# Editing a minibinder against a NifU domain

The target was a NifU C-terminal domain-containing protein from Actinomycetes, annotated as part of the NIF system for iron-sulfur cluster assembly. The sequence used may represent one domain of the full protein. The binding site combined a largely hydrophobic helical surface with an adjoining stretch bearing cysteines and an aspartate.

Target sequence: MSELVDSATVDAALLQFTEMMATDGYVLSWSLSGEAAVVVRIDATADACADCLVPKPVIEAIMASALESTPYSLDHVVLPAGGH

The starting design, a two-helix minibinder of 66 residues: MKKKEELLEILEELMEAFKEWARRIAGTKDPKRRRRMNQWARLLYDYFERVMRKIEEEEEEEEEED

Predicted complex (target, then binder):
Amino acid sequence: MSELVDSATVDAALLQFTEMMATDGYVLSWSLSGEAAVVVRIDATADACADCLVPKPVIEAIMASALESTPYSLDHVVLPAGGH
Amino acid sequence: MKKKEELLEILEELMEAFKEWARRIAGTKDPKRRRRMNQWARLLYDYFERVMRKIEEEEEEEEEED
């Protein structure tokens, strides 16, 4: 079942972003929306810096570019709800 | 393929986002936060260069002559 998904390739392509966002209090995860479309999810922790989160169009452009070297593509990014 | 026009629209949209991000960097006092914000700005700059090269390559492919 999971043999068709090369999660290590996606993890490696997104690793830089995972580390950068963790520093600002955000947790990055991903899943597949279809055959090779990646949905990236960003969740805020209690210590997340709301003003440190890069705008969605920038995130989507950069992550889509990072995945271009892989068999996968970016579907979209799910951001955490804005501040209360 | 008509990727050139889509790429130009993306560049314009991202240029406006980049200018806003640069203003936020200038107003940020925490040096650790500024450094991380500058890391994002560099990634966006690298994206700009890649898109510009794609536009130039597509223009060269369209210049086939018989």

The site took in target F17, M20 and D24 on one helix, the target's cysteine-bearing stretch from C49 to P55, and target P57 to S65 on another helix. All structures and binding changes described here came from computational prediction and scoring, with nothing measured in a lab.

A script chose the edits. Each candidate was built from the best design so far, called the reference, and compared with it. Residues belong to the binder unless labelled as the target's.

## The second helix and the target's cysteines

The first candidate carried R33->A, in the second helix, where the arginine had rested against target C49 and C52. It ranked higher and became the reference. The alanine sat against target D51, while W21 gained a hydrogen bond to the backbone of target L53 and R36 reached target C52. Removing a long side chain may have let its neighbours settle around the cysteines.

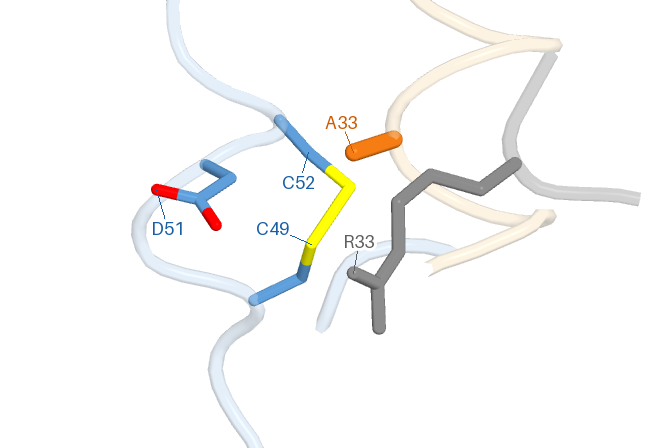
R33->A beside target C49, D51 and C52, with the old side chain in gray, the new one in orange and target residues in blue. The close-ups each come from a single predicted structure, whose polar contacts are dashed; the text goes by what most predictions agree on, which may be fewer bonds.

Next came R36->E with L43->I. R36 had formed a salt bridge with target D24 and touched target M20 and C52, while L43 had met target F17 and I62. The pair was expected to reduce affinity greatly and was dropped. The binder could no longer be placed on the target with confidence. An acid facing target D24 was a plausible cause, although the isoleucine could have contributed.

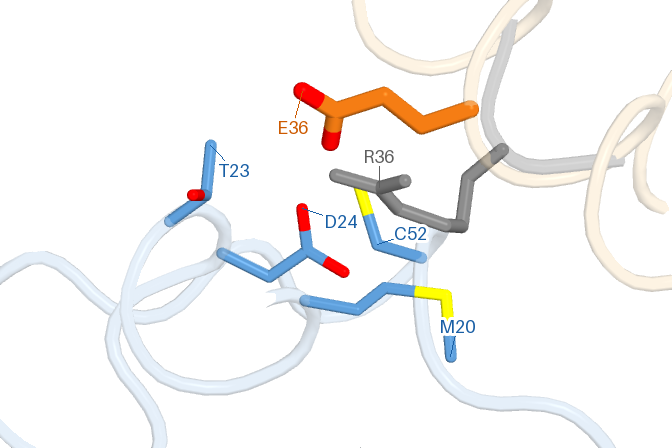
R36->E, overlaid on the earlier design's pose, near target M20, T23, D24 and C52.

## Both helices along the target's helical surface

L14->A shortened a first-helix leucine that had lain against target P57, V58 and A61. This candidate was superior by the score, and the edit was kept. Alanine retained only the contact with target V58, but I10 now reached target A61, and E13 and A17 reached target P57. The smaller residue probably allowed more of the helix to approach.

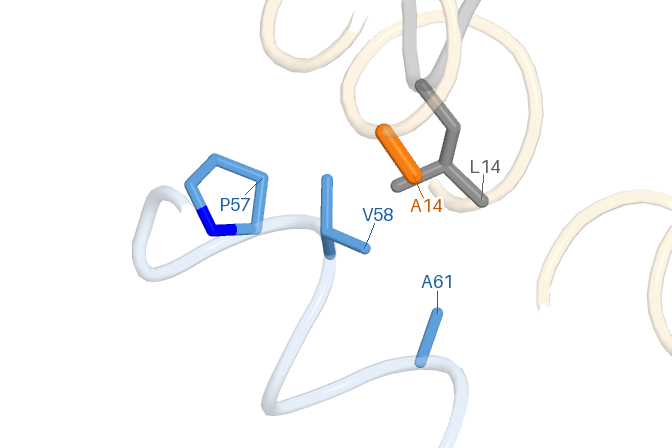
L14->A with target P57, V58 and A61.

K32->Q and R50->E were tried together in the second helix. K32 had touched target C52 and hydrogen-bonded to the backbone of target T23, and R50 had hydrogen-bonded to target S65. The combination was expected to enhance affinity, so both edits were carried forward. Q32 preserved the lysine's contacts and added a hydrogen bond to target D24. E50 lost the arginine's bond and lay near the like-charged target E68. The glutamine's contacts looked more favorable, but neither edit was tested alone.

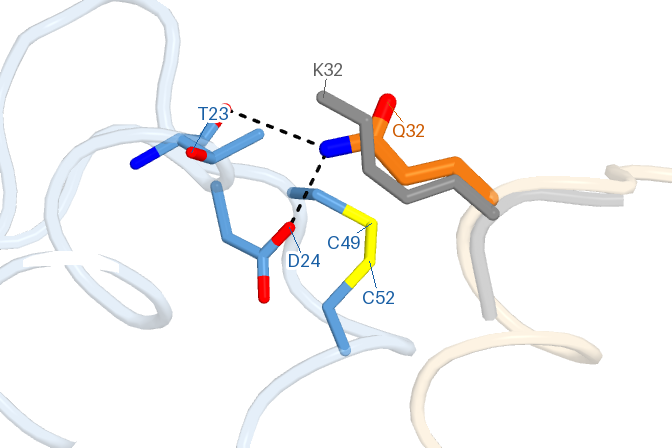
K32->Q among target T23, D24, C49 and C52.

Another candidate combined A14->E and A17->Y. A14 had touched target V58, and A17 had faced target P55 and P57. It ranked lower and was set aside. E14 met target A61 and Y17 stayed on the prolines, but W21 lost a hydrogen bond it had by then formed to the backbone of target D51, as well as its contact with target C52. Larger side chains may have shifted the first helix out of a close fit.

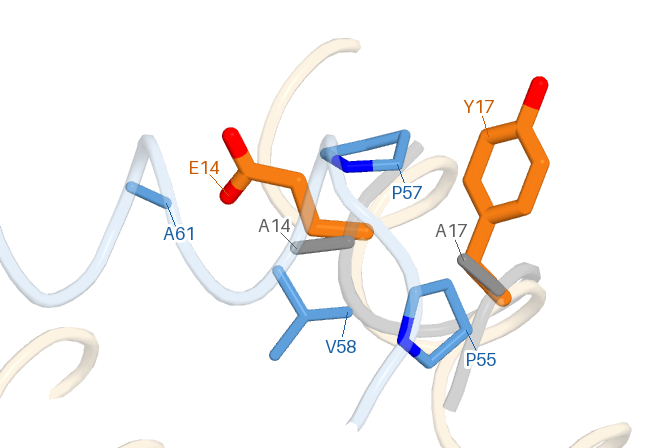
A14->E and A17->Y opposite target P55, P57, V58 and A61.

A17->E, Q32->M and L43->F altered the alanine on the target's prolines, the glutamine bonded to target T23 and D24, and the leucine on target I62. The result was inferior by the score and was not kept. E17 still met the prolines, and F43 spread across target Q16, F17, M20 and I62. M32 touched target C49 and C52 without the glutamine's hydrogen bonds. Losing those bonds, or placing a charge against nonpolar rings, might have outweighed the added packing.

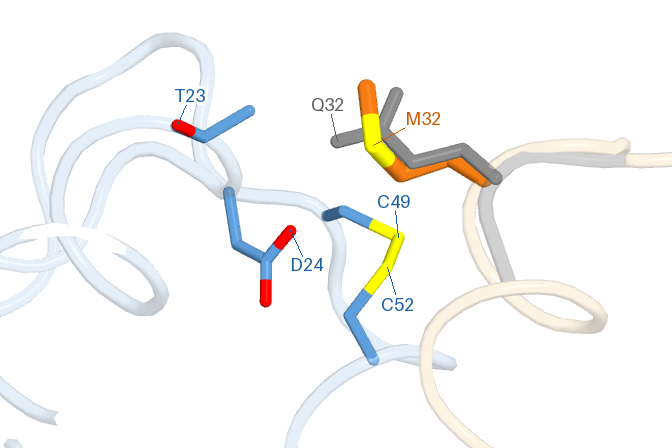
Q32->M near target T23, D24, C49 and C52.

The following candidate held A14->L, L43->V and L44->I. A14 had contacted target V58, and both leucines had contacted target I62. It ranked far lower, leaving the reference in place. L14 only grazed target V58, V43 moved to target M20, and I44 met target V58. A17 came away from the target's prolines, and W21 lost its bond to target D51. Restoring L14 reversed an earlier gain, and beta-branched valine and isoleucine suit helices less well than leucine, so several effects may have added up.

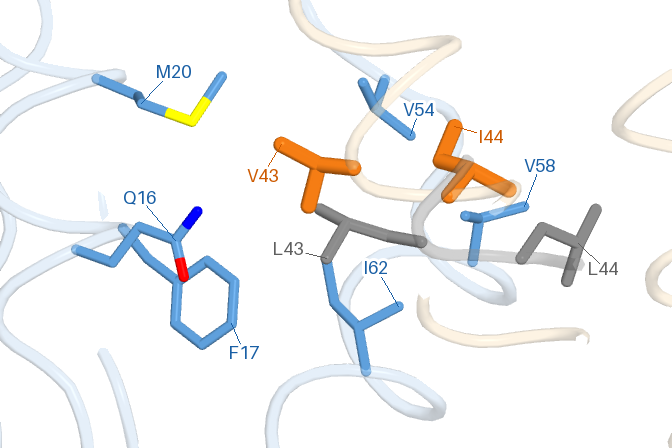
L43->V and L44->I with target Q16, F17, M20, V54, V58 and I62.

## The rim of the interface and the target's acids

F18->H, K54->Y and I55->V arrived together. F18 had brushed target V58, K54 had made a salt bridge with target E68, and I55 had lacked a persistent target contact. The candidate ranked higher and became the reference with all three edits. H18 remained at the margin of target V58, and neither Y54 nor V55 engaged the target steadily. Elsewhere Q32 gained target C49 but lost its bond to target T23, and L43 and L44 left target I62. These contacts did not explain the gain.

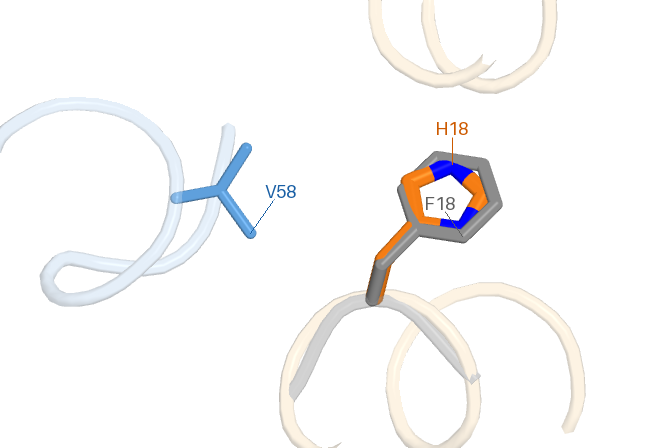
F18->H beside target V58.

L7->A trimmed a first-helix residue that had made no lasting contact with the target. The edit was expected to reduce affinity and was discarded. Alanine made no such contact either, so the interface offered no explanation. The leucine may have supported the binder's own fold.

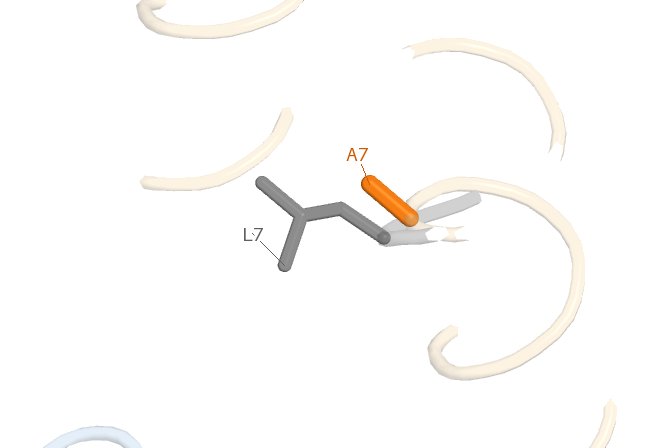
L7->A, with no target residue close enough to draw.

I10->W, Q32->R and R36->H spanned both helices. I10 had touched target A61, while Q32 and R36 had held target D24 through a hydrogen bond and a salt bridge, respectively. By the score this candidate was far inferior, and the reference stayed. W10 covered target E60, A61 and A64, but R32 kept only target C49, and H36 offered target D24 a hydrogen bond in place of the salt bridge. Poorer pairing with that aspartate would fit the earlier candidate containing R36->E, though neither isolated position 36.

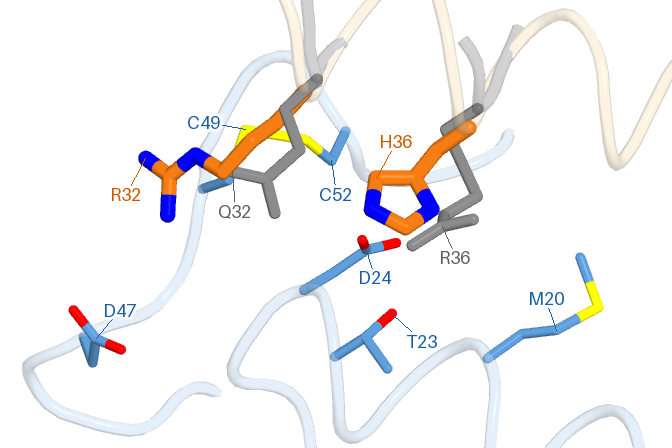
R36->H and Q32->R around target M20, T23, D24, D47, C49 and C52.

K19->R exchanged one positive residue for another at a first-helix position that had stayed clear of the target. The ranking was essentially unchanged, and lysine was retained. Arginine also found no steady partner, which probably explained the indifference.

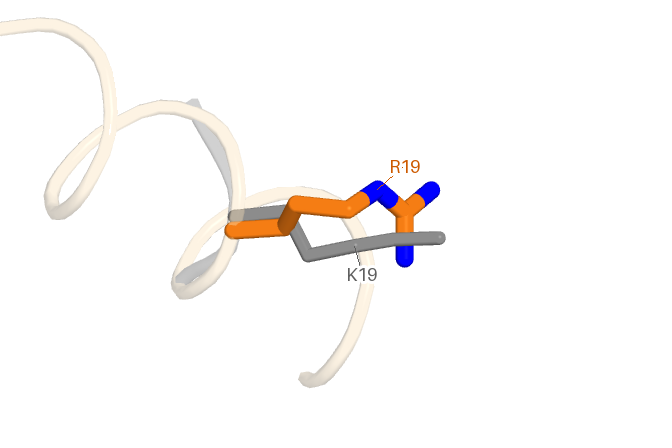
K19->R, with no target residue within drawing range.

K19->R then appeared alongside E9->R and I10->T. Of the old residues, only I10 had consistently touched the target, at its A61. This candidate scored about level with the reference and was not adopted. Threonine kept that contact and neither arginine engaged the target, suggesting that these positions were fairly tolerant.

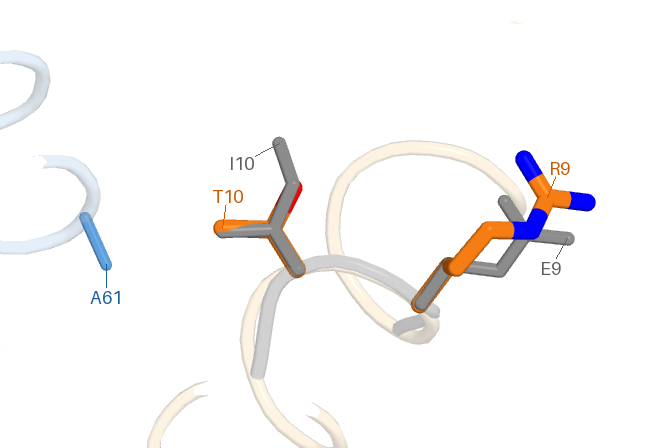
I10->T and E9->R with target A61.

In the loop between the binder's helices, T28->Y replaced a threonine that had only skimmed target D51. It ranked lower and was dropped. Tyrosine both lay against target D51 and hydrogen-bonded to it, so its contacts did not account for the loss. E50 also came near target E68, but that had happened with K19->R at no evident cost. Perhaps the loop accommodated a large ring poorly.

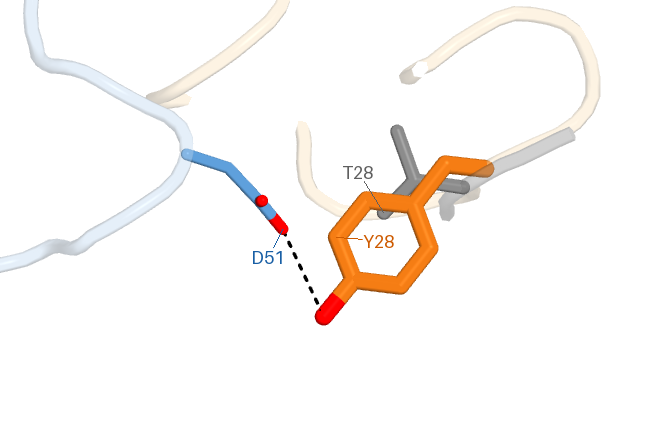
T28->Y next to target D51.

## In and around the hydrophobic patch

A41->G removed a methyl group from the second helix, at a position with no regular target contact. Predicted affinity stayed about the same, and alanine remained. Glycine added no contact, and any loosening of the helix was apparently too small to register.

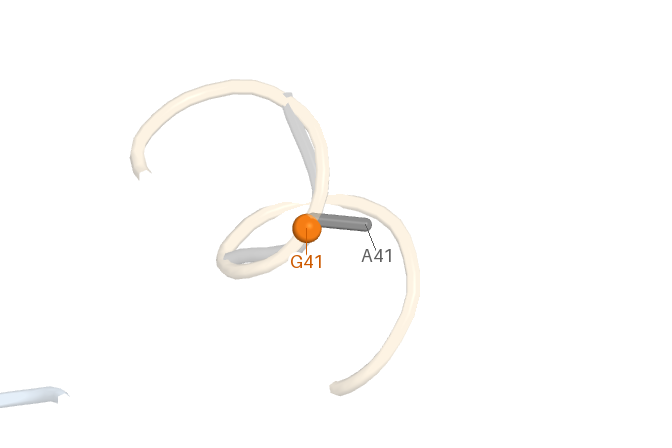
A41->G, with no target residue near enough to show.

One position away, W40->K replaced a tryptophan that had nestled among target F17, M20, V54, V58, I59 and I62. The edit was expected to reduce affinity sharply and was rejected. The binder shifted, with lysine touching target M20, forming a salt bridge with target D24 and hydrogen-bonding to the backbone of target C52. W21 also lost its bond to target D51. A slender, charged side chain probably could not replace a broad ring in this oily pocket, even with new polar partners.

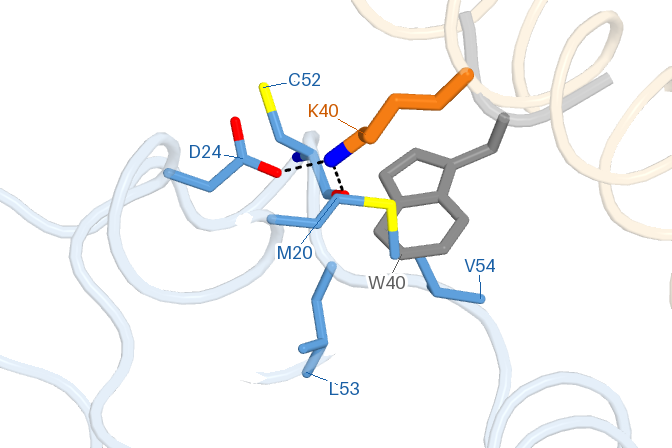
W40->K, with the old binder overlaid on the new pose, near target M20, D24, C52, L53 and V54.

H18->L, W21->M and I25->Y changed successive turns of the first helix. H18 had lightly met target V58, and I25 had rested on target D51. W21 had lain along target C52, L53, V54 and P55 while bonding to the backbone of target D51. The candidate ranked far lower and was not carried forward. L18 remained marginal, Y25 had no steady contact, and binder M21 kept only target V54 and P55. The reduced hold on the cysteine-bearing stretch was a likely cause, though the edits could not be separated.

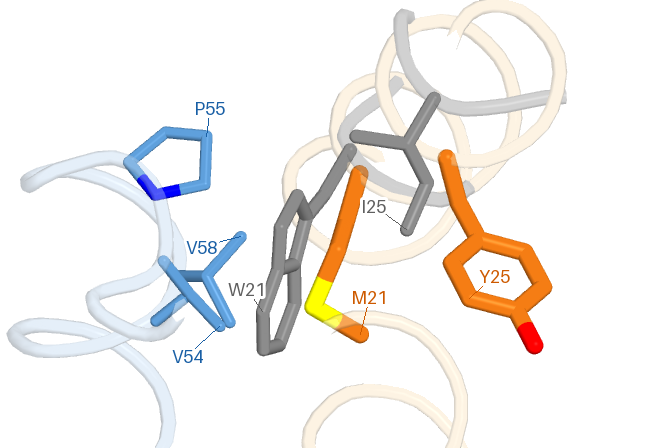
W21->M and I25->Y, with the old binder overlaid on the new pose, beside target V54, P55 and V58.

W21->Y changed only that tryptophan, which had spanned target D51 to P55. It was inferior by the score, so tryptophan stayed. Tyrosine preserved the backbone hydrogen bond and the packing against target V54 and P55, but lost target C52 and L53. A new salt bridge from R24 to target D51 did not make up the difference, suggesting that the larger ring's coverage mattered.

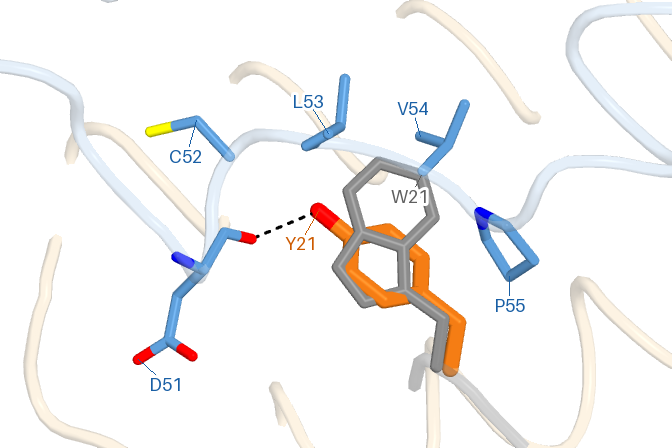
W21->Y along target D51, C52, L53, V54 and P55.

I10->T was also tried alone, replacing the isoleucine that had touched target A61. It ranked about even with the reference and was not taken up. Threonine made the same contact, so this edge position apparently did not need the whole isoleucine side chain.

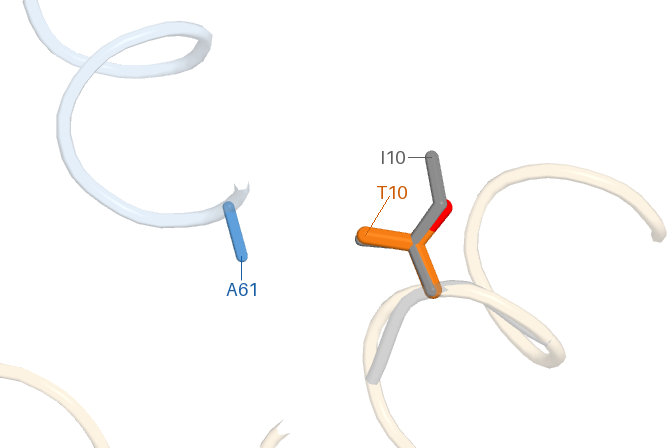
I10->T facing target A61.

## What this target wants from a binder

The best design was the reference established by F18->H, K54->Y and I55->V, which also carried R33->A, L14->A, K32->Q and R50->E. It ranked far higher than the start, and its interface was predicted with confidence.

Final sequence: MKKKEELLEILEEAMEAHKEWARRIAGTKDPQARRRMNQWARLLYDYFEEVMRYVEEEEEEEEEED

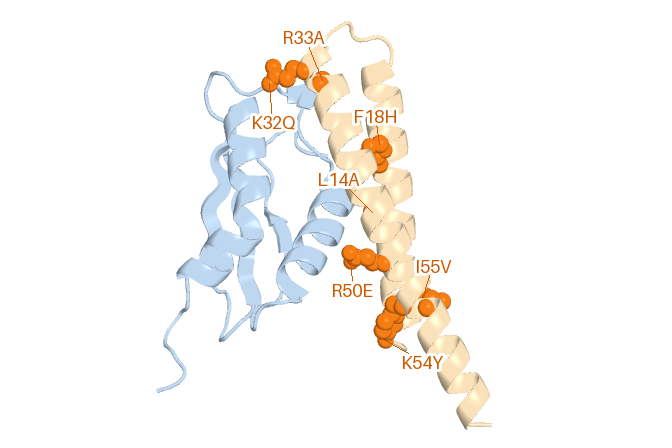
The whole final complex, with the target in pale blue, the binder in pale orange and side chains that differ from the start as orange spheres.

The predictions favored an interface built on two tryptophans: W40 in the hydrophobic patch around target M20, V54 and I62, and W21 along target C52 to P55, bonded to the backbone of target D51. Each ranked above the replacement tested alone. Around them, alanine was preferred to the original long residues at positions 14 and 33, probably because it allowed a closer fit.

Evidence from combined edits, and therefore less certain, favored a small A17 against the target's prolines, with a hydrogen-bonding Q32 and a positive R36 facing target D24. Y47 covered target A61, I62 and S65, but was never varied. Positions 9, 10, 19 and 41 tolerated the edits tried.

The predictions argued against lysine in the hydrophobic pocket, a smaller ring at position 21, bulk at position 14, tyrosine at loop position 28 and trimming L7 to alanine. Extra contacts alone did not ensure a higher rank, and the favored designs kept both tryptophans seated, with small residues nearby and polar partners for target D24.